# Reading a minibinder interface on an ester cyclase

Our target is a predicted ester cyclase from Propionibacteriales, possibly a single domain of the full protein.

Target sequence: MSSLIERALALWGRPSPPDVALEAFRAVYADPVLVNGAPTALVVLVERAQMMQAAFEGLRHTVHEQVEAPGRLAFAFRLSGRLVGPLATPLGELAPTGEQVEVAGMDIFVVEEGRVTAVWALADHLTLLMDVGAVTPLPPSSSPAGAGPGRPAAPSVPHRGP

The starting design is a 76-residue minibinder: MLLRVKTEEEKKKKKEERMKRVAKIFVSYFKSRFKKSKDKNGKGGFSEEEIEKKVEKYMEQYAESTDSDDDDYDFI

Predicted structure:
Amino acid sequence: MSSLIERALALWGRPSPPDVALEAFRAVYADPVLVNGAPTALVVLVERAQMMQAAFEGLRHTVHEQVEAPGRLAFAFRLSGRLVGPLATPLGELAPTGEQVEVAGMDIFVVEEGRVTAVWALADHLTLLMDVGAVTPLPPSSSPAGAGPGRPAAPSVPHRGP
Amino acid sequence: MLLRVKTEEEKKKKKEERMKRVAKIFVSYFKSRFKKSKDKNGKGGFSEEEIEKKVEKYMEQYAESTDSDDDDYDFI
């Protein structure tokens, strides 16, 4: 595993002492850093890391695949831990469930002069939310047309005919 | 209902809580830097007033440059 990926994940997986956390992140990331195209002050990543570290007991990142190219690192990973604190998701804050969970993720790092200047990050929040029972799939529909109020359309595939 | 749009009140409360956490990070950061400066010079230690003014300034700059609360959930 790339040492830059290891150093970045250590910041997210292990608490830095509060009095030095921002400086530790500055050794790995630019300030600001682009996150999914948005310029982001590095102090925001420090705060997100603290929230993630408080949300999980036994927080661990496991890298499964890695790809290197000039100025780019891409990796697929899983985050695991017991959900013991609140966790931000695209659908809102998830209350702690006490359950052991696992979240699949994929990142691309843009690297300049040994530091991460941009991150493209996606995580499978939908599977997480379904696994803890925060959301449920809609029942299958017999109609490929859009559903009425209170029932989003089921996934549809093209039909042969009419 | 788990799939709903955040109300303006909820967005405001979340932003306020985030600002408090960010302020704590800045306080910790400046205390550490002023301690190192004092040790290097042997004098001119920090004051709480100086730290508060630094934190206030950075919080204002942060609020002006980062006026979004919709991307807190990325795993990096």

The binder's first helix lies across the target's helices, with binder Arg21, Val22 and Ile25 gathered around target Glu47, and binder Tyr29 against target Leu22 and Arg26. At the C-terminal end, binder Tyr73, Phe75 and Ile76 meet largely hydrophobic target side chains. Near the N-terminus, binder Leu2 and Leu3 touch target Ala134 and Leu91, respectively.

All structures and binding effects here come from prediction, not from laboratory measurement. Each mutant is made from the running best and compared with it, beginning with the starting design. Edits always refer to the binder.

## 1. Y29R/F75Y/I76F

The way I see it, Y29R/F75Y/I76F is a non-event for predicted binding. Binder Arg29 gains a salt bridge to target Glu23 but sits near the like charge of target Arg26. Binder Tyr75 trades a broad hydrophobic site for target Trp12, while binder Phe76 moves to target Phe77. Gains and losses may cancel, and the starting design stays.

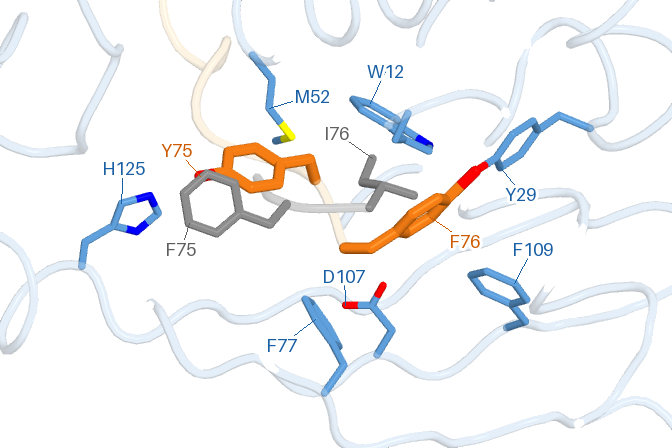
I76F and F75Y near target Trp12, Met52 and Phe77, with old side chains gray, new ones orange and target residues blue. Each close-up shows one of several predicted models, with close polar atoms joined by dashes; the text goes by what most predictions agree on, which may be fewer bonds.

## 2. I76M

Following I76M, this binder is expected to bind as tightly as the running best. Binder Ile76 nestles among target Trp12, Tyr29, Val35, Leu45 and Val119. Methionine keeps the hydrophobic character, which may suffice, but its placement is uncertain. Isoleucine stays.

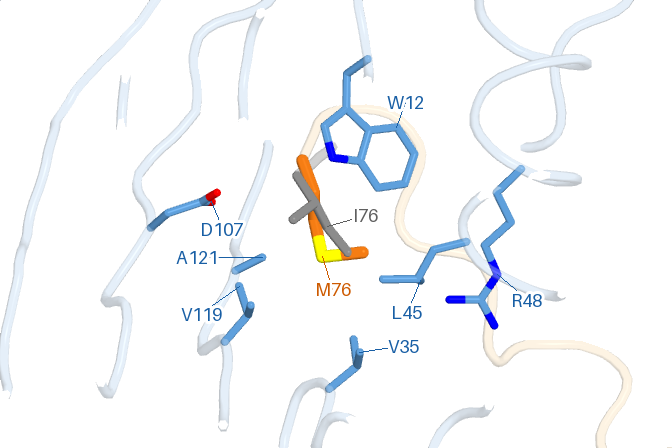
I76M with target Trp12, Val35, Leu45 and Val119.

## 3. S32V

Carrying S32V, the binder forms a predicted interaction that matches that of the running best. Binder Val32 touches target Asp19 as the serine does, and a carboxylate offers little to a hydrophobic group. Elsewhere, binder Asp71 loses its salt bridge to target Arg48 without evident cost. The edit is dropped.

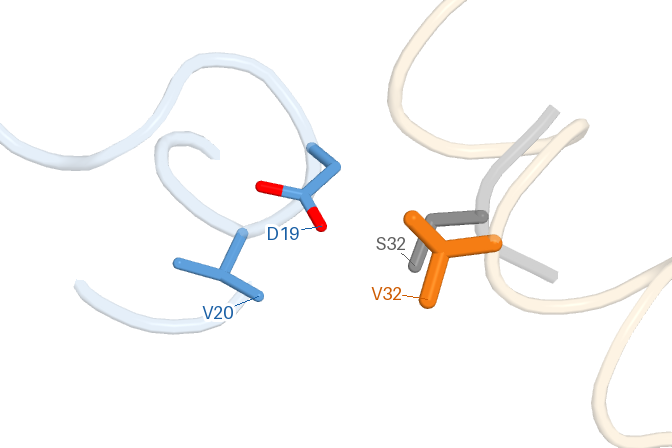
S32V beside target Asp19 and Val20.

## 4. L3H

I read L3H as neutral for predicted binding. Binder Leu3 touches only target Leu91 in this design, so there may be little to lose, although the histidine cannot be placed reliably. Leucine remains.

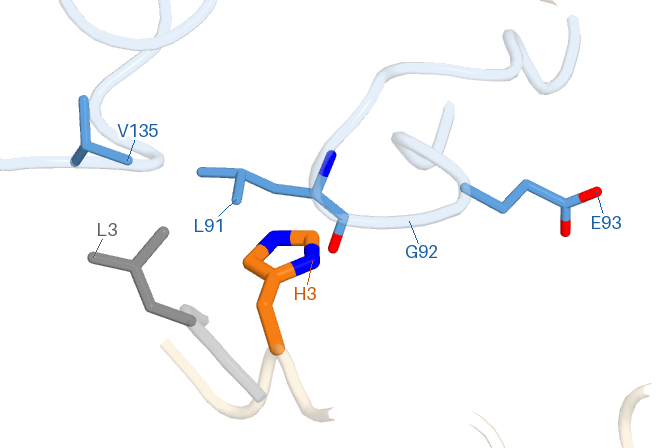
L3H near target Leu91, Gly92 and Glu93.

## 5. R18D/Y73N/I76V

Following R18D/Y73N/I76V, the binder is predicted to bind less tightly. Binder position 18 turns negative where it faced target Glu47. Binder position 73 gives up the ring that lay against target Ala88, Thr89 and Pro90, and the hydrophobic side chain at 76 shrinks. Any of these could hurt, but the mutant's geometry is unresolved. None is kept.

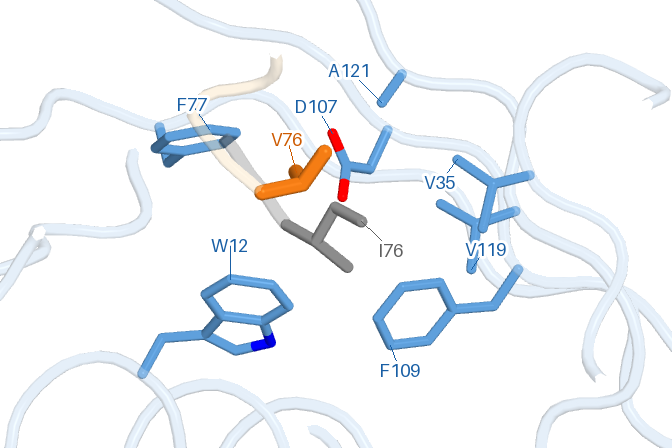
I76V with target Trp12, Val35, Phe77 and Val119.

## 6. R21E/F26W/D72F

Carrying R21E/F26W/D72F, the binder forms a weaker modelled interaction than the running best. Binder Arg21 makes a salt bridge with target Glu47, which glutamate could turn into repulsion. Binder Trp26 adds bulk where phenylalanine met target Val43, and Phe72 replaces an aspartate that only grazes target Arg48 and Ala88. With no dependable placement, we cannot divide the blame. All are discarded.

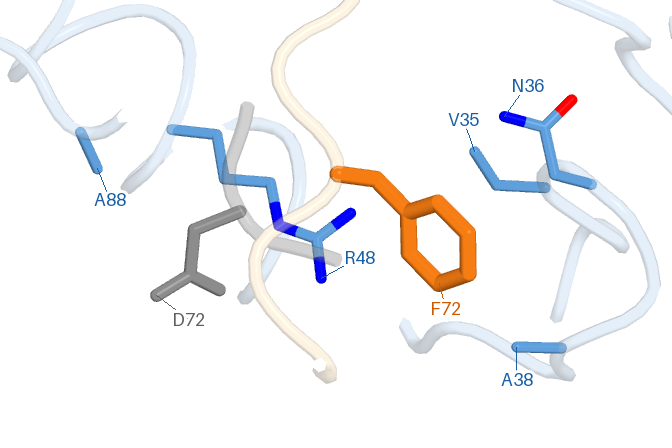
D72F near target Asn36, Arg48 and Ala88.

## 7. S28T

As I see it, S28T makes no real difference to computed binding. Binder Ser28 hydrogen-bonds to the backbone of target Asp19. Threonine retains a hydroxyl and might do likewise, though the model leaves that open. Serine stays.

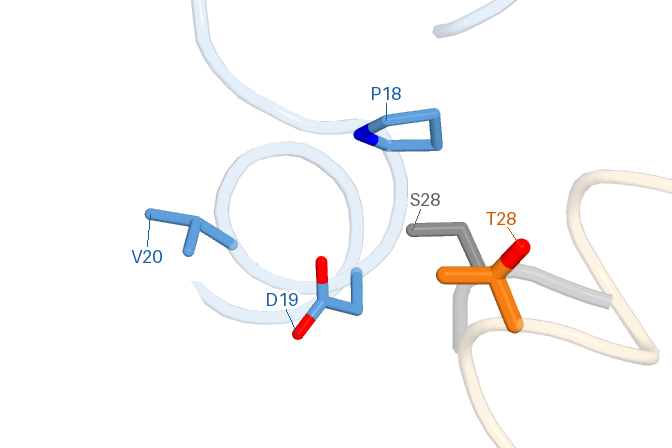
S28T beside target Pro18, Asp19 and Val20.

## 8. S32Q

Following S32Q, the binder is predicted to hold the target about as tightly as before. A longer polar side chain replaces the binder serine next to target Asp19, and where it settles is unclear. Together with S32V, this suggests a permissive position. The running best is unchanged.

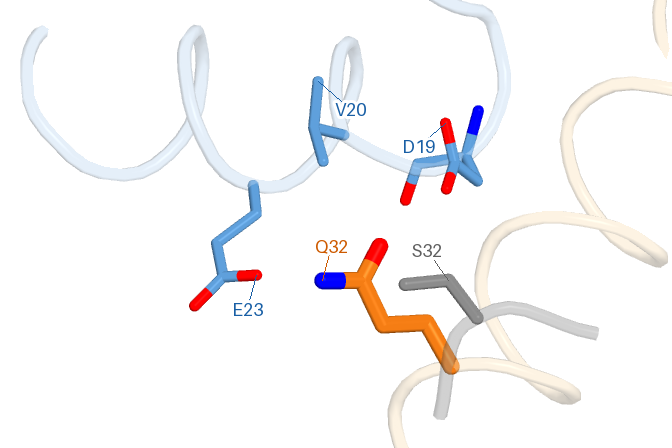
S32Q near target Asp19, Val20 and Glu23.

## 9. R18Y/R21T/F75Y

Carrying R18Y/R21T/F75Y, the binder makes a weaker predicted interaction. Both binder arginines facing target Glu47 disappear, and a hydroxyl is added to the ring that sat among target Met52, Leu79 and Leu87. Because F75Y was tolerated in mutant 1, the arginines are plausible suspects, but the edits are confounded and the structure uncertain. We keep the starting design.

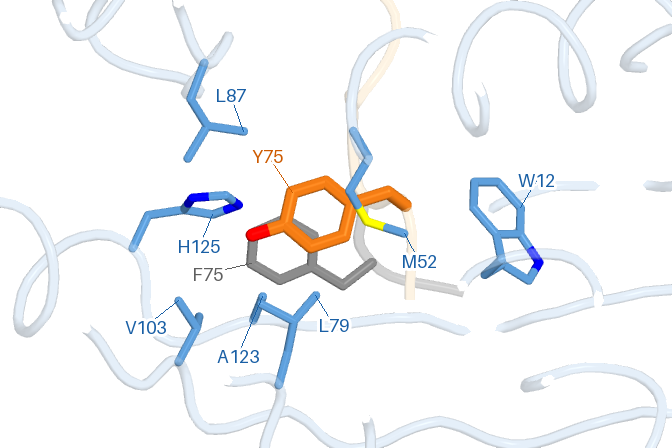
F75Y with target Met52, Leu79, Leu87 and His125.

## 10. D74L

The way I see it, D74L is a gain for predicted binding. Binder Asp74 hydrogen-bonds to target Asn36, whereas Leu74 reaches target Trp12, Val35 and Leu45, a patch that binder Ile76 touches in the starting design. The tail appears to resettle: binder Phe75 gains a backbone hydrogen bond to target His61, while binder Asp71 and Tyr73 lose theirs to target Arg48 and His125.

Burying another hydrophobic side chain probably outweighs the lost polar bonds. This mutant becomes the running best.

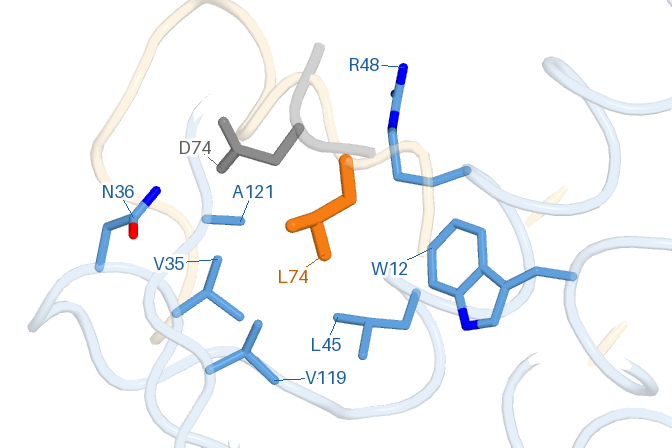
D74L with target Trp12, Val35, Asn36 and Leu45.

## 11. I25Q

Following I25Q, the binder is expected to bind less tightly. Binder Ile25 fits against target Val43, Val46, Glu47 and Gln50. With glutamine, the binder shifts: position 25 meets target Pro39, and binder Arg18 and Arg21 no longer rest against target Glu47. The branched hydrophobic side chain apparently helps seat the helix, and we retain it.

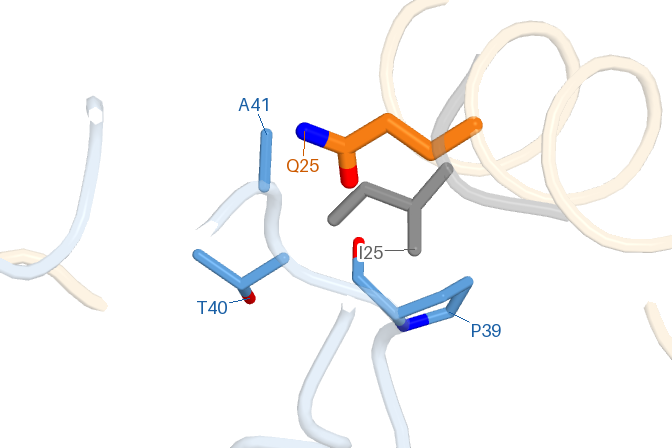
I25Q near target Pro39, Thr40 and Ala41, with the old binder superimposed on the new pose.

## 12. R21A

Carrying R21A, the binder forms a modelled interaction weaker than that of the running best. Binder Arg21 pairs with target Glu47 and lies along target Met51, while alanine only brushes the glutamate. This single edit suggests that arginine's charge, reach or both matter, consistent with mutants 6 and 9. Arginine stays.

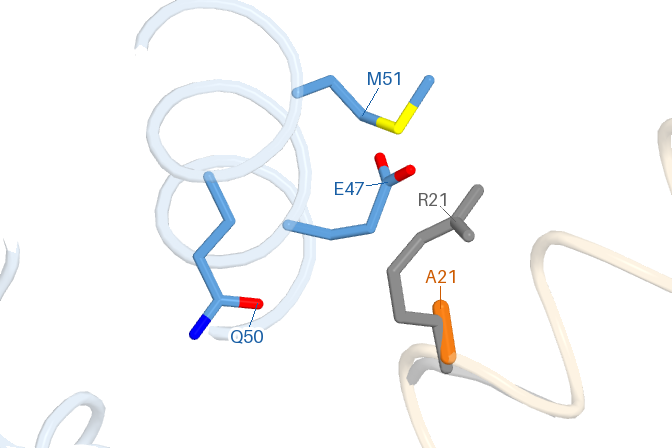
R21A facing target Glu47, Gln50 and Met51.

## 13. F26L

To my eye, F26L is a large gain for predicted binding. Binder Phe26 touches target Leu22 and Val43, and Leu26 keeps only Val43, so the local contacts do not explain the gain. Elsewhere, binder Tyr58 now hydrogen-bonds to target Asp31 and rests against it and target Ala41.

Perhaps the smaller side chain lets the binder's second helix settle onto the target. F26L joins D74L in the running best.

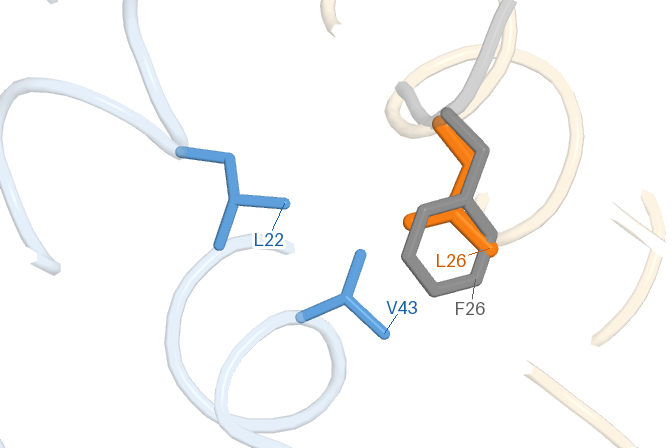
F26L beside target Leu22 and Val43.

## 14. S32K

Following S32K, predicted binding is about as tight as for the running best. Binder Lys32 keeps the contact with target Asp19 and adds target Val20, but no salt bridge appears. The position again looks indifferent to chemistry, and serine remains.

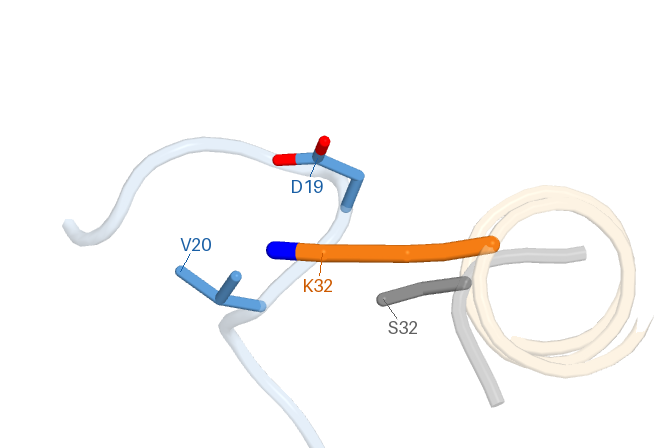
S32K beside target Asp19 and Val20.

## 15. L2K/K6F/R18K

Carrying L2K/K6F/R18K, the binder forms a stronger predicted interaction than the running best. Binder Lys2 preserves a backbone hydrogen bond with target Ala95, leaves target Thr97, and adds a hydrogen bond to the backbone of target Val132. Binder Phe6 lies against target Glu93, which the lysine only skimmed.

In the running best, binder Arg18 forms a salt bridge with target Glu47 but also approaches the like charge of target Arg48; Lys18 largely withdraws from both. Better N-terminal contacts and less repulsion may each contribute. All three edits are carried forward, with none singled out.

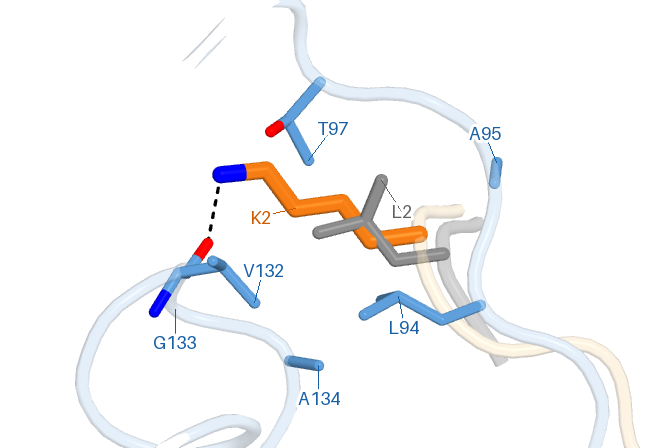
L2K with target Ala95, Thr97, Val132 and Ala134.

## 16. L3K

I read L3K as a loss for computed binding. Binder Leu3 now lies along target Leu91, Gly92, Glu93 and Leu94, whereas lysine scarcely reaches Leu91. The backbone hydrogen bonds from binder Lys2 to target Ala95 and from binder Arg4 to target Glu93 also vanish.

Leucine seems to hold this segment down. L3H may have been tolerated because the segment was less engaged then, or because histidine fits better than lysine. We keep Leu3.

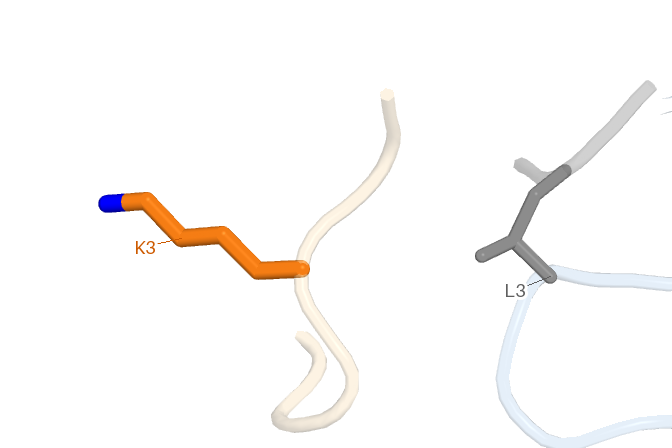
L3K with the old binder superimposed on the new pose and no target residue close enough to draw.

## 17. R4Y/V5L/Y29R

Following R4Y/V5L/Y29R, the binder is predicted to bind far less tightly. Binder Tyr4 lacks the backbone hydrogen bond to target Glu93, and position 5 remains peripheral. Binder Arg29 again pairs with target Glu23 near target Arg26, while binder Lys36 loses its own salt bridge to Glu23. Binder Tyr58 also loses some of its hold on target Asp31 and Val43.

Since Y29R appeared in the neutral mutant 1, we cannot pin the loss on it alone. The set is rejected.

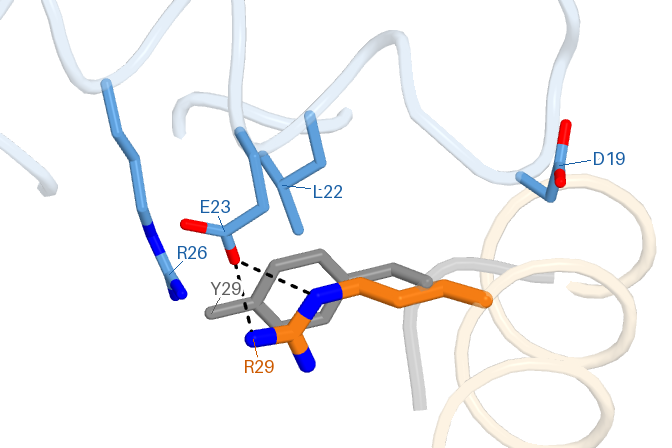
Y29R with target Leu22, Glu23 and Arg26.

## 18. R4K

Carrying R4K, the binder forms a modelled interaction on a par with that of the running best. Binder Lys4 retains the backbone hydrogen bond to target Glu93, as we might expect when a conservative edit meets a main-chain contact. Arginine stays.

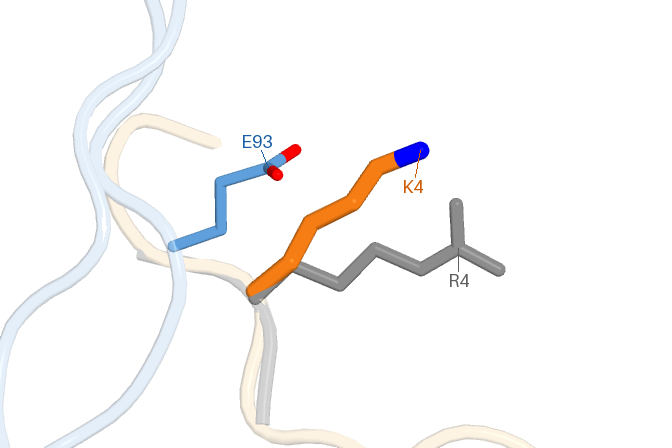
R4K beside target Glu93.

## 19. M1F/F6V/Y58W

As I see it, M1F/F6V/Y58W is a loss for predicted binding. Binder Phe1 finds no lasting partner, though methionine contributed little contact either. Binder Val6 leaves target Glu93, and the neighboring backbone hydrogen bonds disappear. Binder Trp58 loses the tyrosine's hydrogen bonds to target Asp31 and the backbone of target Leu42 and Val43, with nothing stable in their place. Either affected region could account for the loss, and none of the edits is kept.

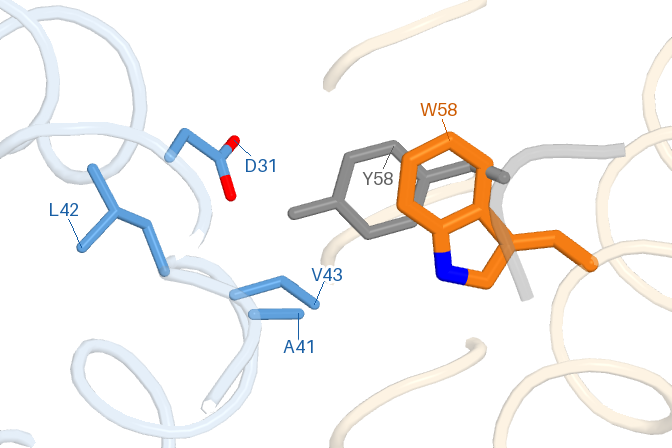
Y58W with target Asp31, Ala41, Leu42 and Val43.

## The overall best

Mutant 15 is the overall best, carrying L2K/K6F/R18K/F26L/D74L. It is predicted to bind far better than the start, and its interface is modelled with confidence.

Final sequence: MKLRVFTEEEKKKKKEEKMKRVAKILVSYFKSRFKKSKDKNGKGGFSEEEIEKKVEKYMEQYAESTDSDDDDYLFI

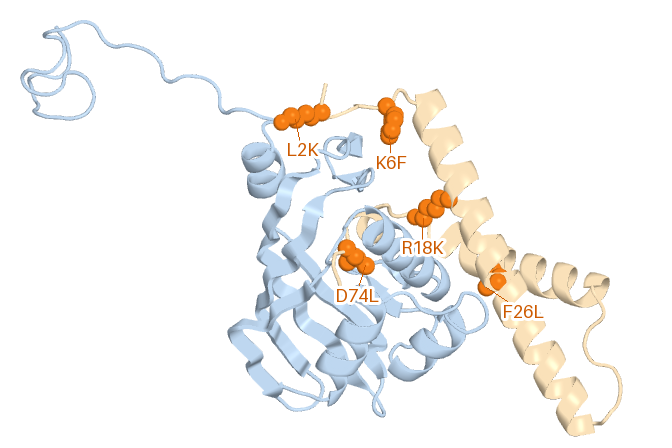
The whole final complex, with the target pale blue, the binder pale orange and side chains that differ from the start shown as orange spheres.

## What this target wants from a binder

The predictions favor a hydrophobic C-terminal tail. Binder Leu74 covers target Trp12, Val35 and Leu45; binder Phe75 sits among target Met52, Phe77, Leu79 and Leu87; and binder Ile76 ends up near target Leu9, Trp12 and Phe109. The evidence is clearest at 74, where leucine outperforms aspartate.

Along the binder's first helix, they favor a long positive side chain at 21 for target Glu47, a branched hydrophobic one at 25, and leucine over phenylalanine at 26 beside target Val43. On the second helix, binder Tyr58 supplies a ring and hydrogen bonds around target Asp31 and Ala41 through Val43, although it is never edited alone.

At the N-terminus, they favor leucine over lysine at binder position 3, flanked by backbone hydrogen bonds to target Glu93 and Ala95. Binder Lys2, Phe6 and Lys18 are supported only as a group. Position 32 accepts varied side chains, and conservative edits at 4 and 28 change little.

The predictions argue against a charge at binder position 74 like the original aspartate, truncating Arg21, putting glutamine at 25, and combinations that dislodge Tyr58 or peel the N-terminal segment from the target.